# A minibinder against a Corynebacterium VWFA domain-containing protein

The binder covers an exposed strand edge, the adjoining sheet face and part of a helix on a VWFA domain-containing protein from Corynebacterium glutamicum. The starting design has 81 residues, with a single strand that pairs with the target's and three helices that lie against the surrounding surface.

Target sequence: MDNATEGNDTSLSGQPINLTVVNGASDIDGSCGKALQAVEDVNLDSVASASRALASGDKQVGIAMYSTAEDNDISPMDLYADIANACEDPVVDSSDTTYTFDKLDDAPDGAVGFTLDIEVTPDNQGSTVMMIQELGNHHIIVAGLETTPEETATVFEAQRTKLEEGLAA

Starting binder sequence: HRKMSIREYQREFQARIFGVIIEAASSDGEPIVVESFSAPASEENEALLEFLRRALFGDEDEEDDLVALFRYIFGEDASSQ

Predicted complex (target, then binder):
Amino acid sequence: MDNATEGNDTSLSGQPINLTVVNGASDIDGSCGKALQAVEDVNLDSVASASRALASGDKQVGIAMYSTAEDNDISPMDLYADIANACEDPVVDSSDTTYTFDKLDDAPDGAVGFTLDIEVTPDNQGSTVMMIQELGNHHIIVAGLETTPEETATVFEAQRTKLEEGLAA
Amino acid sequence: HRKMSIREYQREFQARIFGVIIEAASSDGEPIVVESFSAPASEENEALLEFLRRALFGDEDEEDDLVALFRYIFGEDASSQ
Repeated sequence: MDNATEGNDTSLSGQPINLTVVNGASDIDGSCGKALQAVEDVNLDSVASASRALASGDKQVGIAMYSTAEDNDISPMDLYADIANACEDPVVDSSDTTYTFDKLDDAPDGAVGFTLDIEVTPDNQGSTVMMIQELGNHHIIVAGLETTPEETATVFEAQRTKLEEGLAA
Repeated sequence: HRKMSIREYQREFQARIFGVIIEAASSDGEPIVVESFSAPASEENEALLEFLRRALFGDEDEEDDLVALFRYIFGEDASSQ
């Protein structure tokens, strides 16, 4: 069966979802470092996945849905909530890259959200908005690159509605 | 010895979470769309993949939702295409 659409980039079909947010989190001290370590190189064993990413200019939005076996004991939503709660102050890794997390109190109901601003140098900075929710054994992850929390929440809520409607059918 | 750039970080992040890599932009104005679907071969997993595919793309007139999202996110006239 053909993939539905591939852009002019590479699809990595068959790769497990890897929950890493920051590589080398062992270099970051404190509760934030521990929360980041808890997802570093952690794979979610999905039994089905479907994802879509869209890019225009500097903005990109990714939408991923994953289903796990019912005996799965990894909760990406809970792990990412730990990050959002623990990483209240900027943290710096051993390469002097600064990571600033901000928990989204206005995330959609039932979801966990945070922003992550990354400064490699003053002239080399970027932002990511992350939103994730667990609905039974299904997981919705939406990430926006250079998007606002409002823009990202709009995508997240639309995708969640579609999944919820499918589940009710 | 060089530290990873923001673009390299974002590519690795997308690869880890979404299973896709998006290179830099296409020709003017057109969004790049990359999709990925995966399930180990079995009747149960294939059915679940179809469920996820429909949830991701919708059925009937789902292009209205996508057009609205494009307009909102990119501030551009996606409906004109």

All structures and binding effects described here are computed, and none has been tested experimentally. Each design is made from, and compared with, the best design so far, called the baseline. Mutations always refer to the binder.

## The paired strand and its surroundings

F57V, at the end of helix 2, is annotated as affinity-enhancing in the prediction. Valine packs against target R52 just as phenylalanine does, while binder L66 gains contact with target L54 and binder V33 loses R52. The smaller side chain may let the neighboring helix settle closer. F57V enters the baseline.

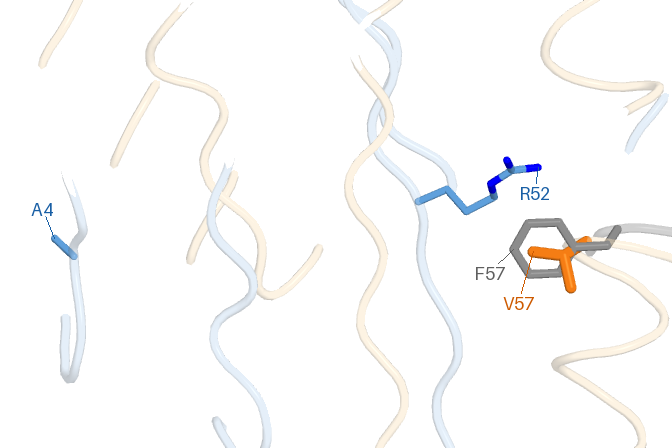
F57V beside target A4 and R52, with the old side chain in gray, the new one in orange and target residues in blue. Throughout, dashed lines are the polar contacts of just the one model drawn; a bond that most other predictions lack is treated as absent in the text.

For I32R with D64E, the takeaway is that predicted binding holds steady. In the strand, R32 keeps the backbone pairing with target A55 and adds a salt bridge to target D9 and hydrogen bonds to the target backbone at E6 and G7. In a loop, E64 loses the salt bridge that aspartate makes with target R52. Gain and loss may cancel, and the baseline is unchanged.

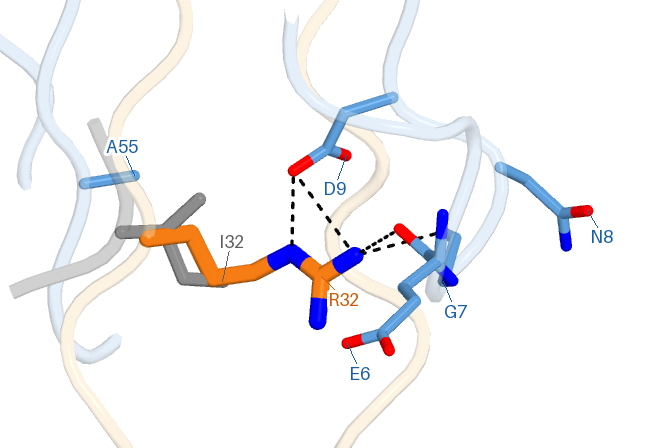
I32R with target E6, G7, N8, D9 and A55.

Per the model, binding after V20W moves downward. In the loop after helix 1, valine only grazes target S51 and A53, whereas tryptophan packs against both and reaches R52 and G62. The added contact does not explain the decline, although a bulky ring could strain the loop. V20 stays.

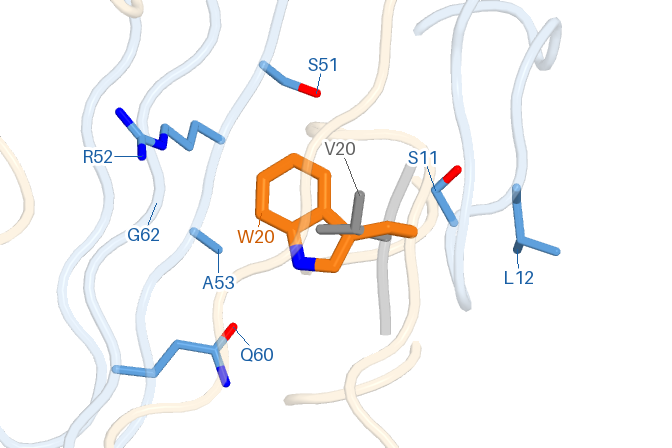
V20W near target S51, R52, A53 and G62.

The strand mutation E35T is annotated as reducing predicted affinity. Glutamate lies against target R52 and forms a salt bridge with it, while the short, neutral threonine offers only a hydrogen bond. Loss of the charge pair is the likely cost, and E35 is retained.

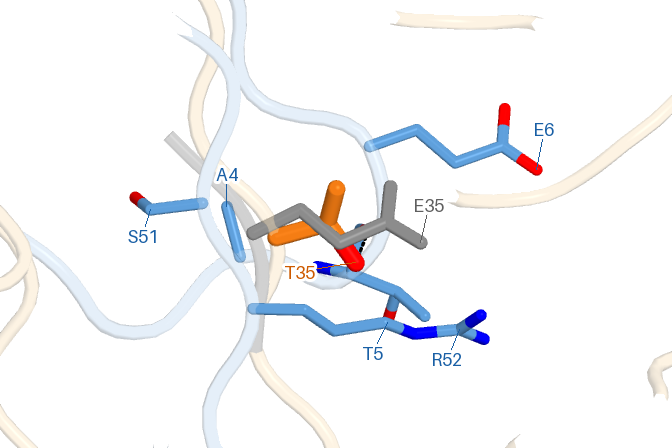
E35T with target S51 and R52.

With M4W, I21F, I22W and E35W together, modeled binding deteriorates. W35 gives up the salt bridge to target R52 and rests on target E6 and G7. Among the loop residues, W4 remains marginal, F21 has no stable contact, and W22 keeps target A53 but loses A55. The result agrees with E35T, though it cannot be assigned to one mutation, and the set is dropped.

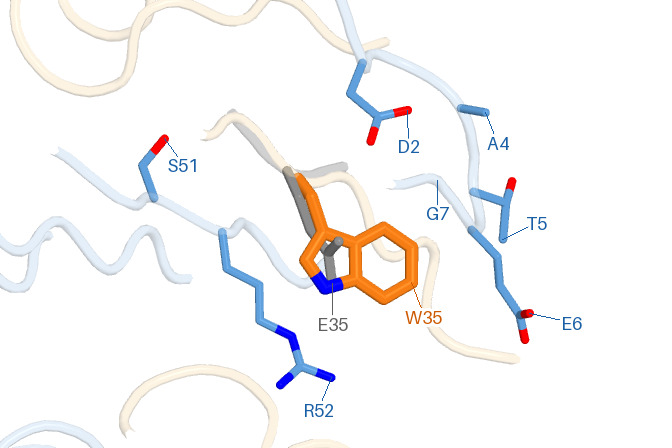
E35W near target E6, G7 and R52.

After S36A, the model moves binding neither up nor down. Alanine preserves the strand's backbone hydrogen bonding with target S51 and adds packing on target S11. The serine hydroxyl therefore appears dispensable, as expected where the main chain does the pairing. The baseline keeps S36.

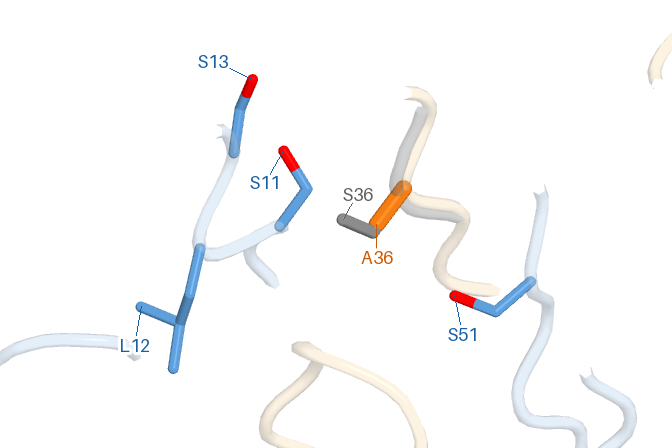
S36A with target S11, L12, S13 and S51.

## The helices and connecting loops

The combination R16K, I17F, A25E and L52V is annotated as affinity-reducing in the model. In helix 1, K16 retains backbone pairing with target N18 but trades T20 for a hydrogen bond to N23. F17 adds packing on target L19 and M130 but loses a backbone hydrogen bond to Y66. In helix 2, V52 touches only target A50, whereas leucine spans A48, S49, M65 and Y66. Loop position 25 has no stable contact in either form. Several losses could contribute, and none of the mutations is kept.

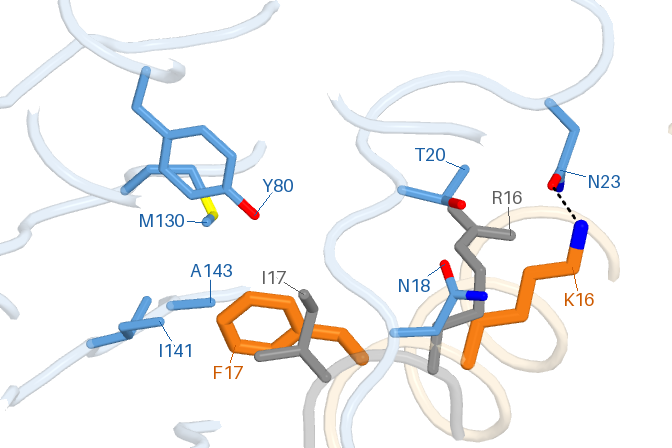
I17F and R16K with target N18, T20, N23, M130 and I141.

The takeaway for M4L with P40K is that predicted binding improves. Just beyond the strand, K40 keeps proline's packing on target V47 and adds backbone pairing with it, along with a salt bridge to target D45. Unlike proline, lysine has a backbone NH to donate, which may extend the strand pairing. L4 remains peripheral, so K40 is the likelier contributor, although it is not tested alone. Both mutations join the baseline.

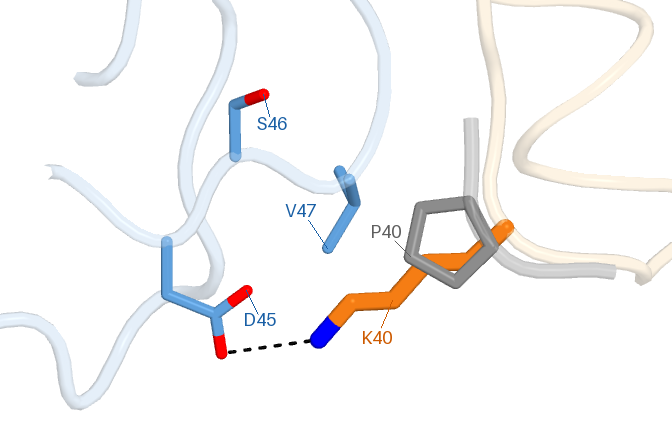
P40K with target D45, S46 and V47.

According to the model, E23S leaves binding about level. Glutamate at this loop position only brushes target N8 and T10, and serine is similarly loose against G7 and D9. Neither side chain seems to contribute much, and E23 remains.

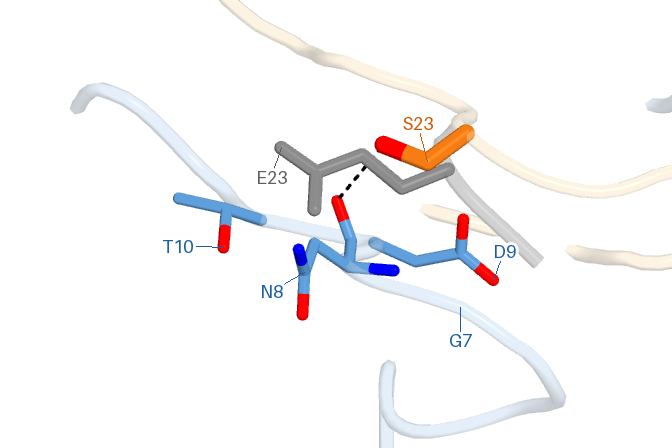
E23S near target G7, N8, D9 and T10.

A24Q, K40Q, L49Q and L56K together are annotated as strongly affinity-reducing in the prediction. In helix 2, L56 packs against target A50, S51, R52, I63 and M65, while K56 scarcely reaches R52. Q40 keeps the backbone pairing with target V47 but loses the D45 salt bridge, and Q24 and Q49 make no stable contact. Placing a charge in a largely nonpolar site next to an arginine is a plausible part of the penalty. The set is discarded.

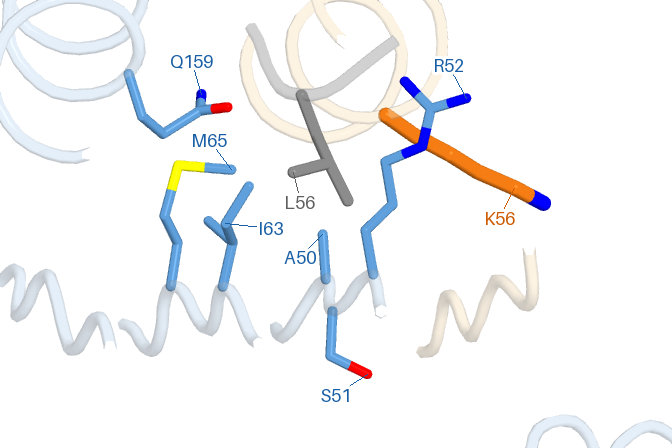
L56K with target A50, S51, R52, I63 and M65.

For Q10Y in helix 1, computed binding holds steady. Tyrosine keeps the packing on target L145 and adds T128, but gives up glutamine's hydrogen bond to target E146. Binder F13 also loses T128, so contact seems to be redistributed with little net gain. Q10 stays in the baseline.

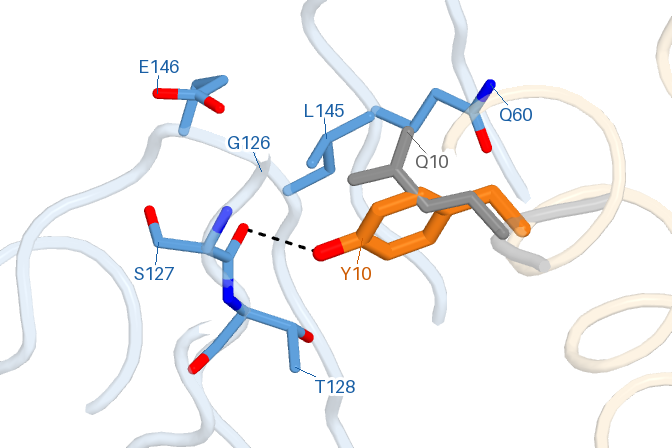
Q10Y with target T128, L145 and E146.

Per the model, L56E shifts binding downward. Glutamate still lies against target A50, S51 and R52, and it hydrogen-bonds to the R52 backbone, but leucine's contacts with target I63 and M65 disappear. Lysine loses these too, suggesting that the site needs a hydrophobic side chain and suits neither charge. L56 is retained.

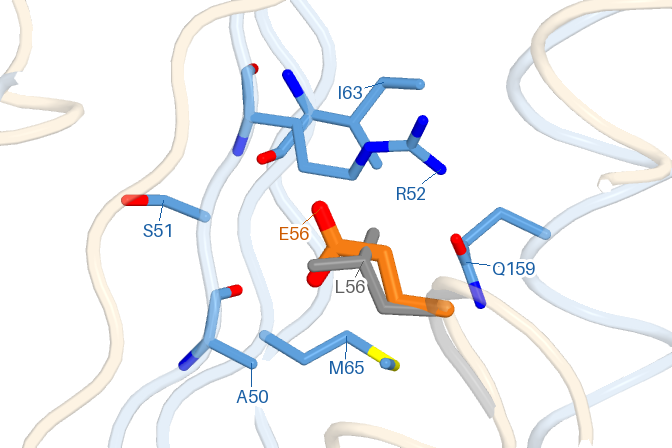
L56E with target R52, I63 and M65.

## Helix 1 and the adjoining loops

The predicted annotation for R16I is affinity-reducing. Isoleucine still touches target N18 but loses the backbone pairing with it, as well as arginine's packing and hydrogen bond at target T20. Binder G19 and I21 also release target L12. Since lysine likewise fails to hold T20, arginine's long reach and guanidinium group probably matter here. R16 stays.

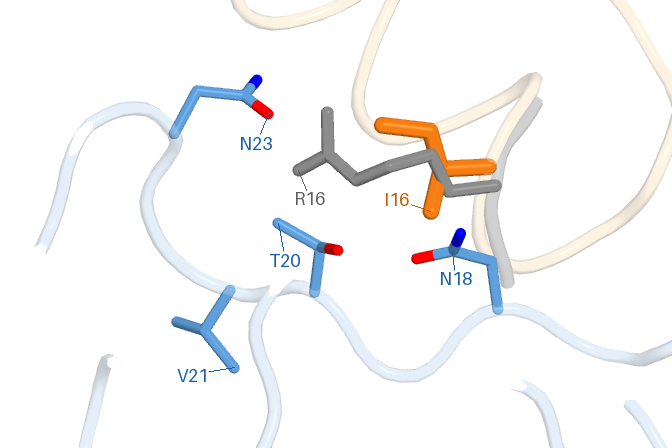
R16I with target N18, T20, V21 and N23.

The takeaway for I17M is that modeled binding is essentially unchanged. Methionine preserves the packing on target L19 and I141 and the backbone hydrogen bond to target Y66, and it also reaches Y80. This hydrophobic site appears to accept either branched or flexible side chains of similar size. The baseline keeps I17.

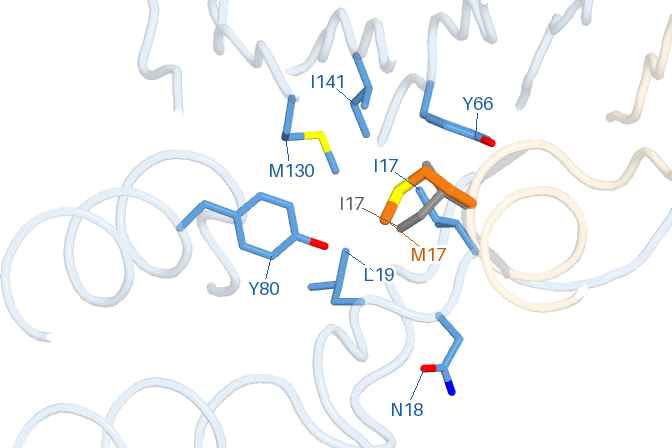
I17M with target L19, Y66, Y80 and I141.

After L4F with G19Y, the model moves binding downward. Y19 contacts target Q15 and P16 but loses glycine's backbone pairing with target L12. F4 is barely engaged, although nearby binder K3 loses target S95. Glycine may allow a loop conformation that tyrosine cannot adopt, but the two mutations are not separated. Neither is carried forward.

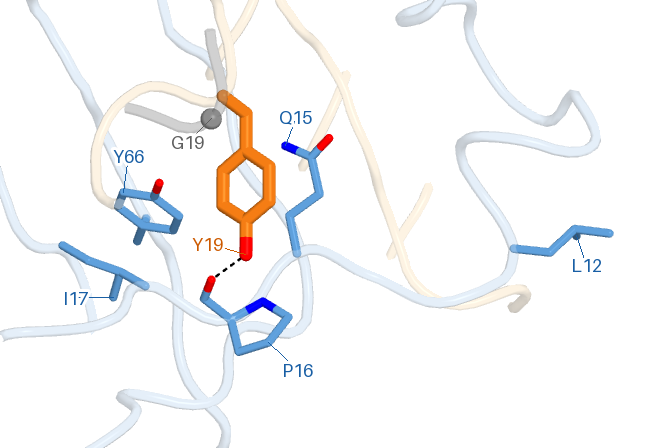
G19Y with target L12, Q15 and P16.

Q14M in helix 1 is annotated as enhancing predicted affinity. Both side chains pack on target L145, and with methionine present, binder F18 gains target V142 and binder I22 gains target Q60. A nonpolar side chain probably suits the leucine surface better than an amide does and may help seat its neighbors. Q14M enters the baseline.

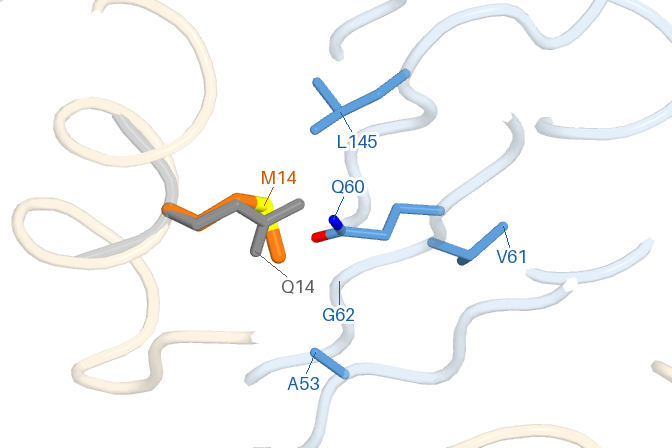
Q14M with target Q60, V61, G62 and L145.

## The strand and its flanking helices

With P31I, V34A, E46A and A55D together, predicted binding improves. At the start of the strand, I31 replaces proline's faint contact with backbone pairing to target T5 and packing on target L54. In helix 2, D55 keeps target M65 and extends to K162 and L163, hydrogen-bonding along that target helix, where the lysine may favor an acidic partner. A34 retains valine's contacts, and position 46 stays off the interface. Positions 31 and 55 are plausible sources of the gain, but neither is isolated. The whole set is carried forward.

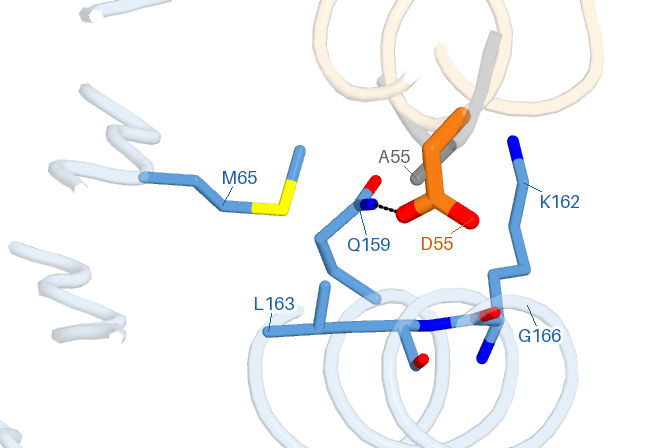
A55D with target M65, Q159, K162 and L163.

Per the model, binding after I6V, Y9E, E35P and L52D moves sharply downward. In helix 1, V6 keeps isoleucine's contacts, but E9 loses target V21 and I118 and, despite a hydrogen bond to target Y99, sits near the like charge of target D93. P35 loses the salt bridge to target R52, and D52 loses leucine's packing on target A48 and S49. Charge repulsion, lost packing and a proline within the strand could all contribute. The set is not adopted.

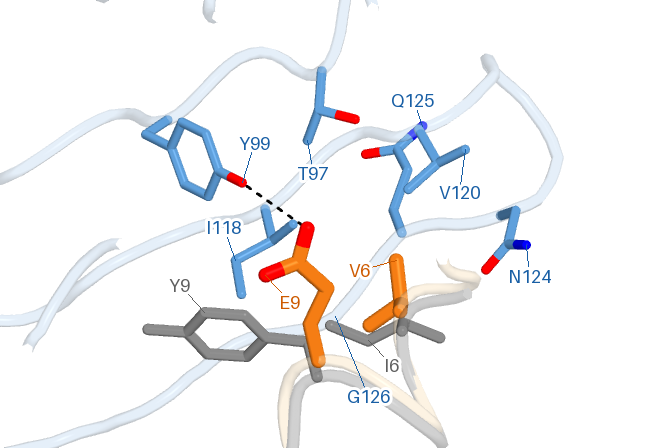
I6V and Y9E with target Y99, I118, V120 and N124.

## The complete interface

The best design overall carries M4L, Q14M, P31I, V34A, P40K, E46A, A55D and F57V. Its predicted binding is far better than that of the starting design, and its interface is modeled with confidence.

Final binder sequence: HRKLSIREYQREFMARIFGVIIEAASSDGEIIVAESFSAKASEENAALLEFLRRDLVGDEDEEDDLVALFRYIFGEDASSQ

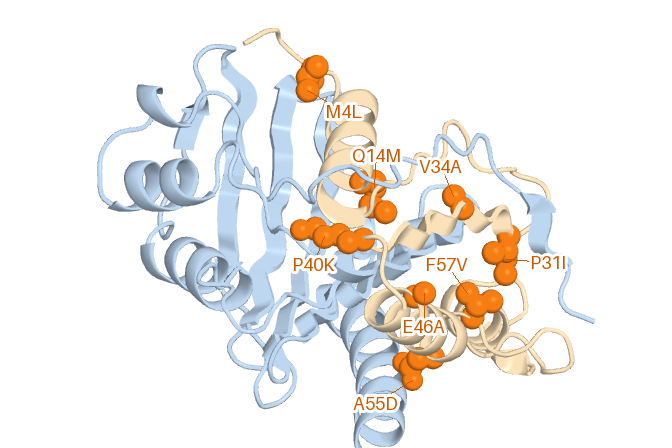
The final complex, with the target in pale blue, the binder in pale orange and side chains that differ from the start as orange spheres.

The predictions favor a binder strand that pairs with the target from V47 to A55, with an acidic residue at binder position 35 facing target R52. They also favor I31 and K40 in place of the prolines at its ends, and D55 against the target helix at Q159 to L163, although these gains come from combined mutations.

On helix 1, the favored pattern is methionine at 14 against target L145, arginine at 16 against target N18 and T20, and isoleucine or methionine at 17 against target L19 and I141. Binder I6, Y9, F13 and F18 supply further packing, as do F70 and F74 in helix 3, but none is varied alone. Helix 2 is predicted to do best with leucine at 56 against target I63 and M65 and with valine instead of phenylalanine at 57. Binder positions 10, 23 and 36 tolerate the substitutions tried.

The predictions argue against charge at binder position 56, loss of the salt bridge at 35, isoleucine at 16 and tryptophan at 20. With less certainty, they also disfavor replacing G19 or L52 and placing an acidic residue near target D93.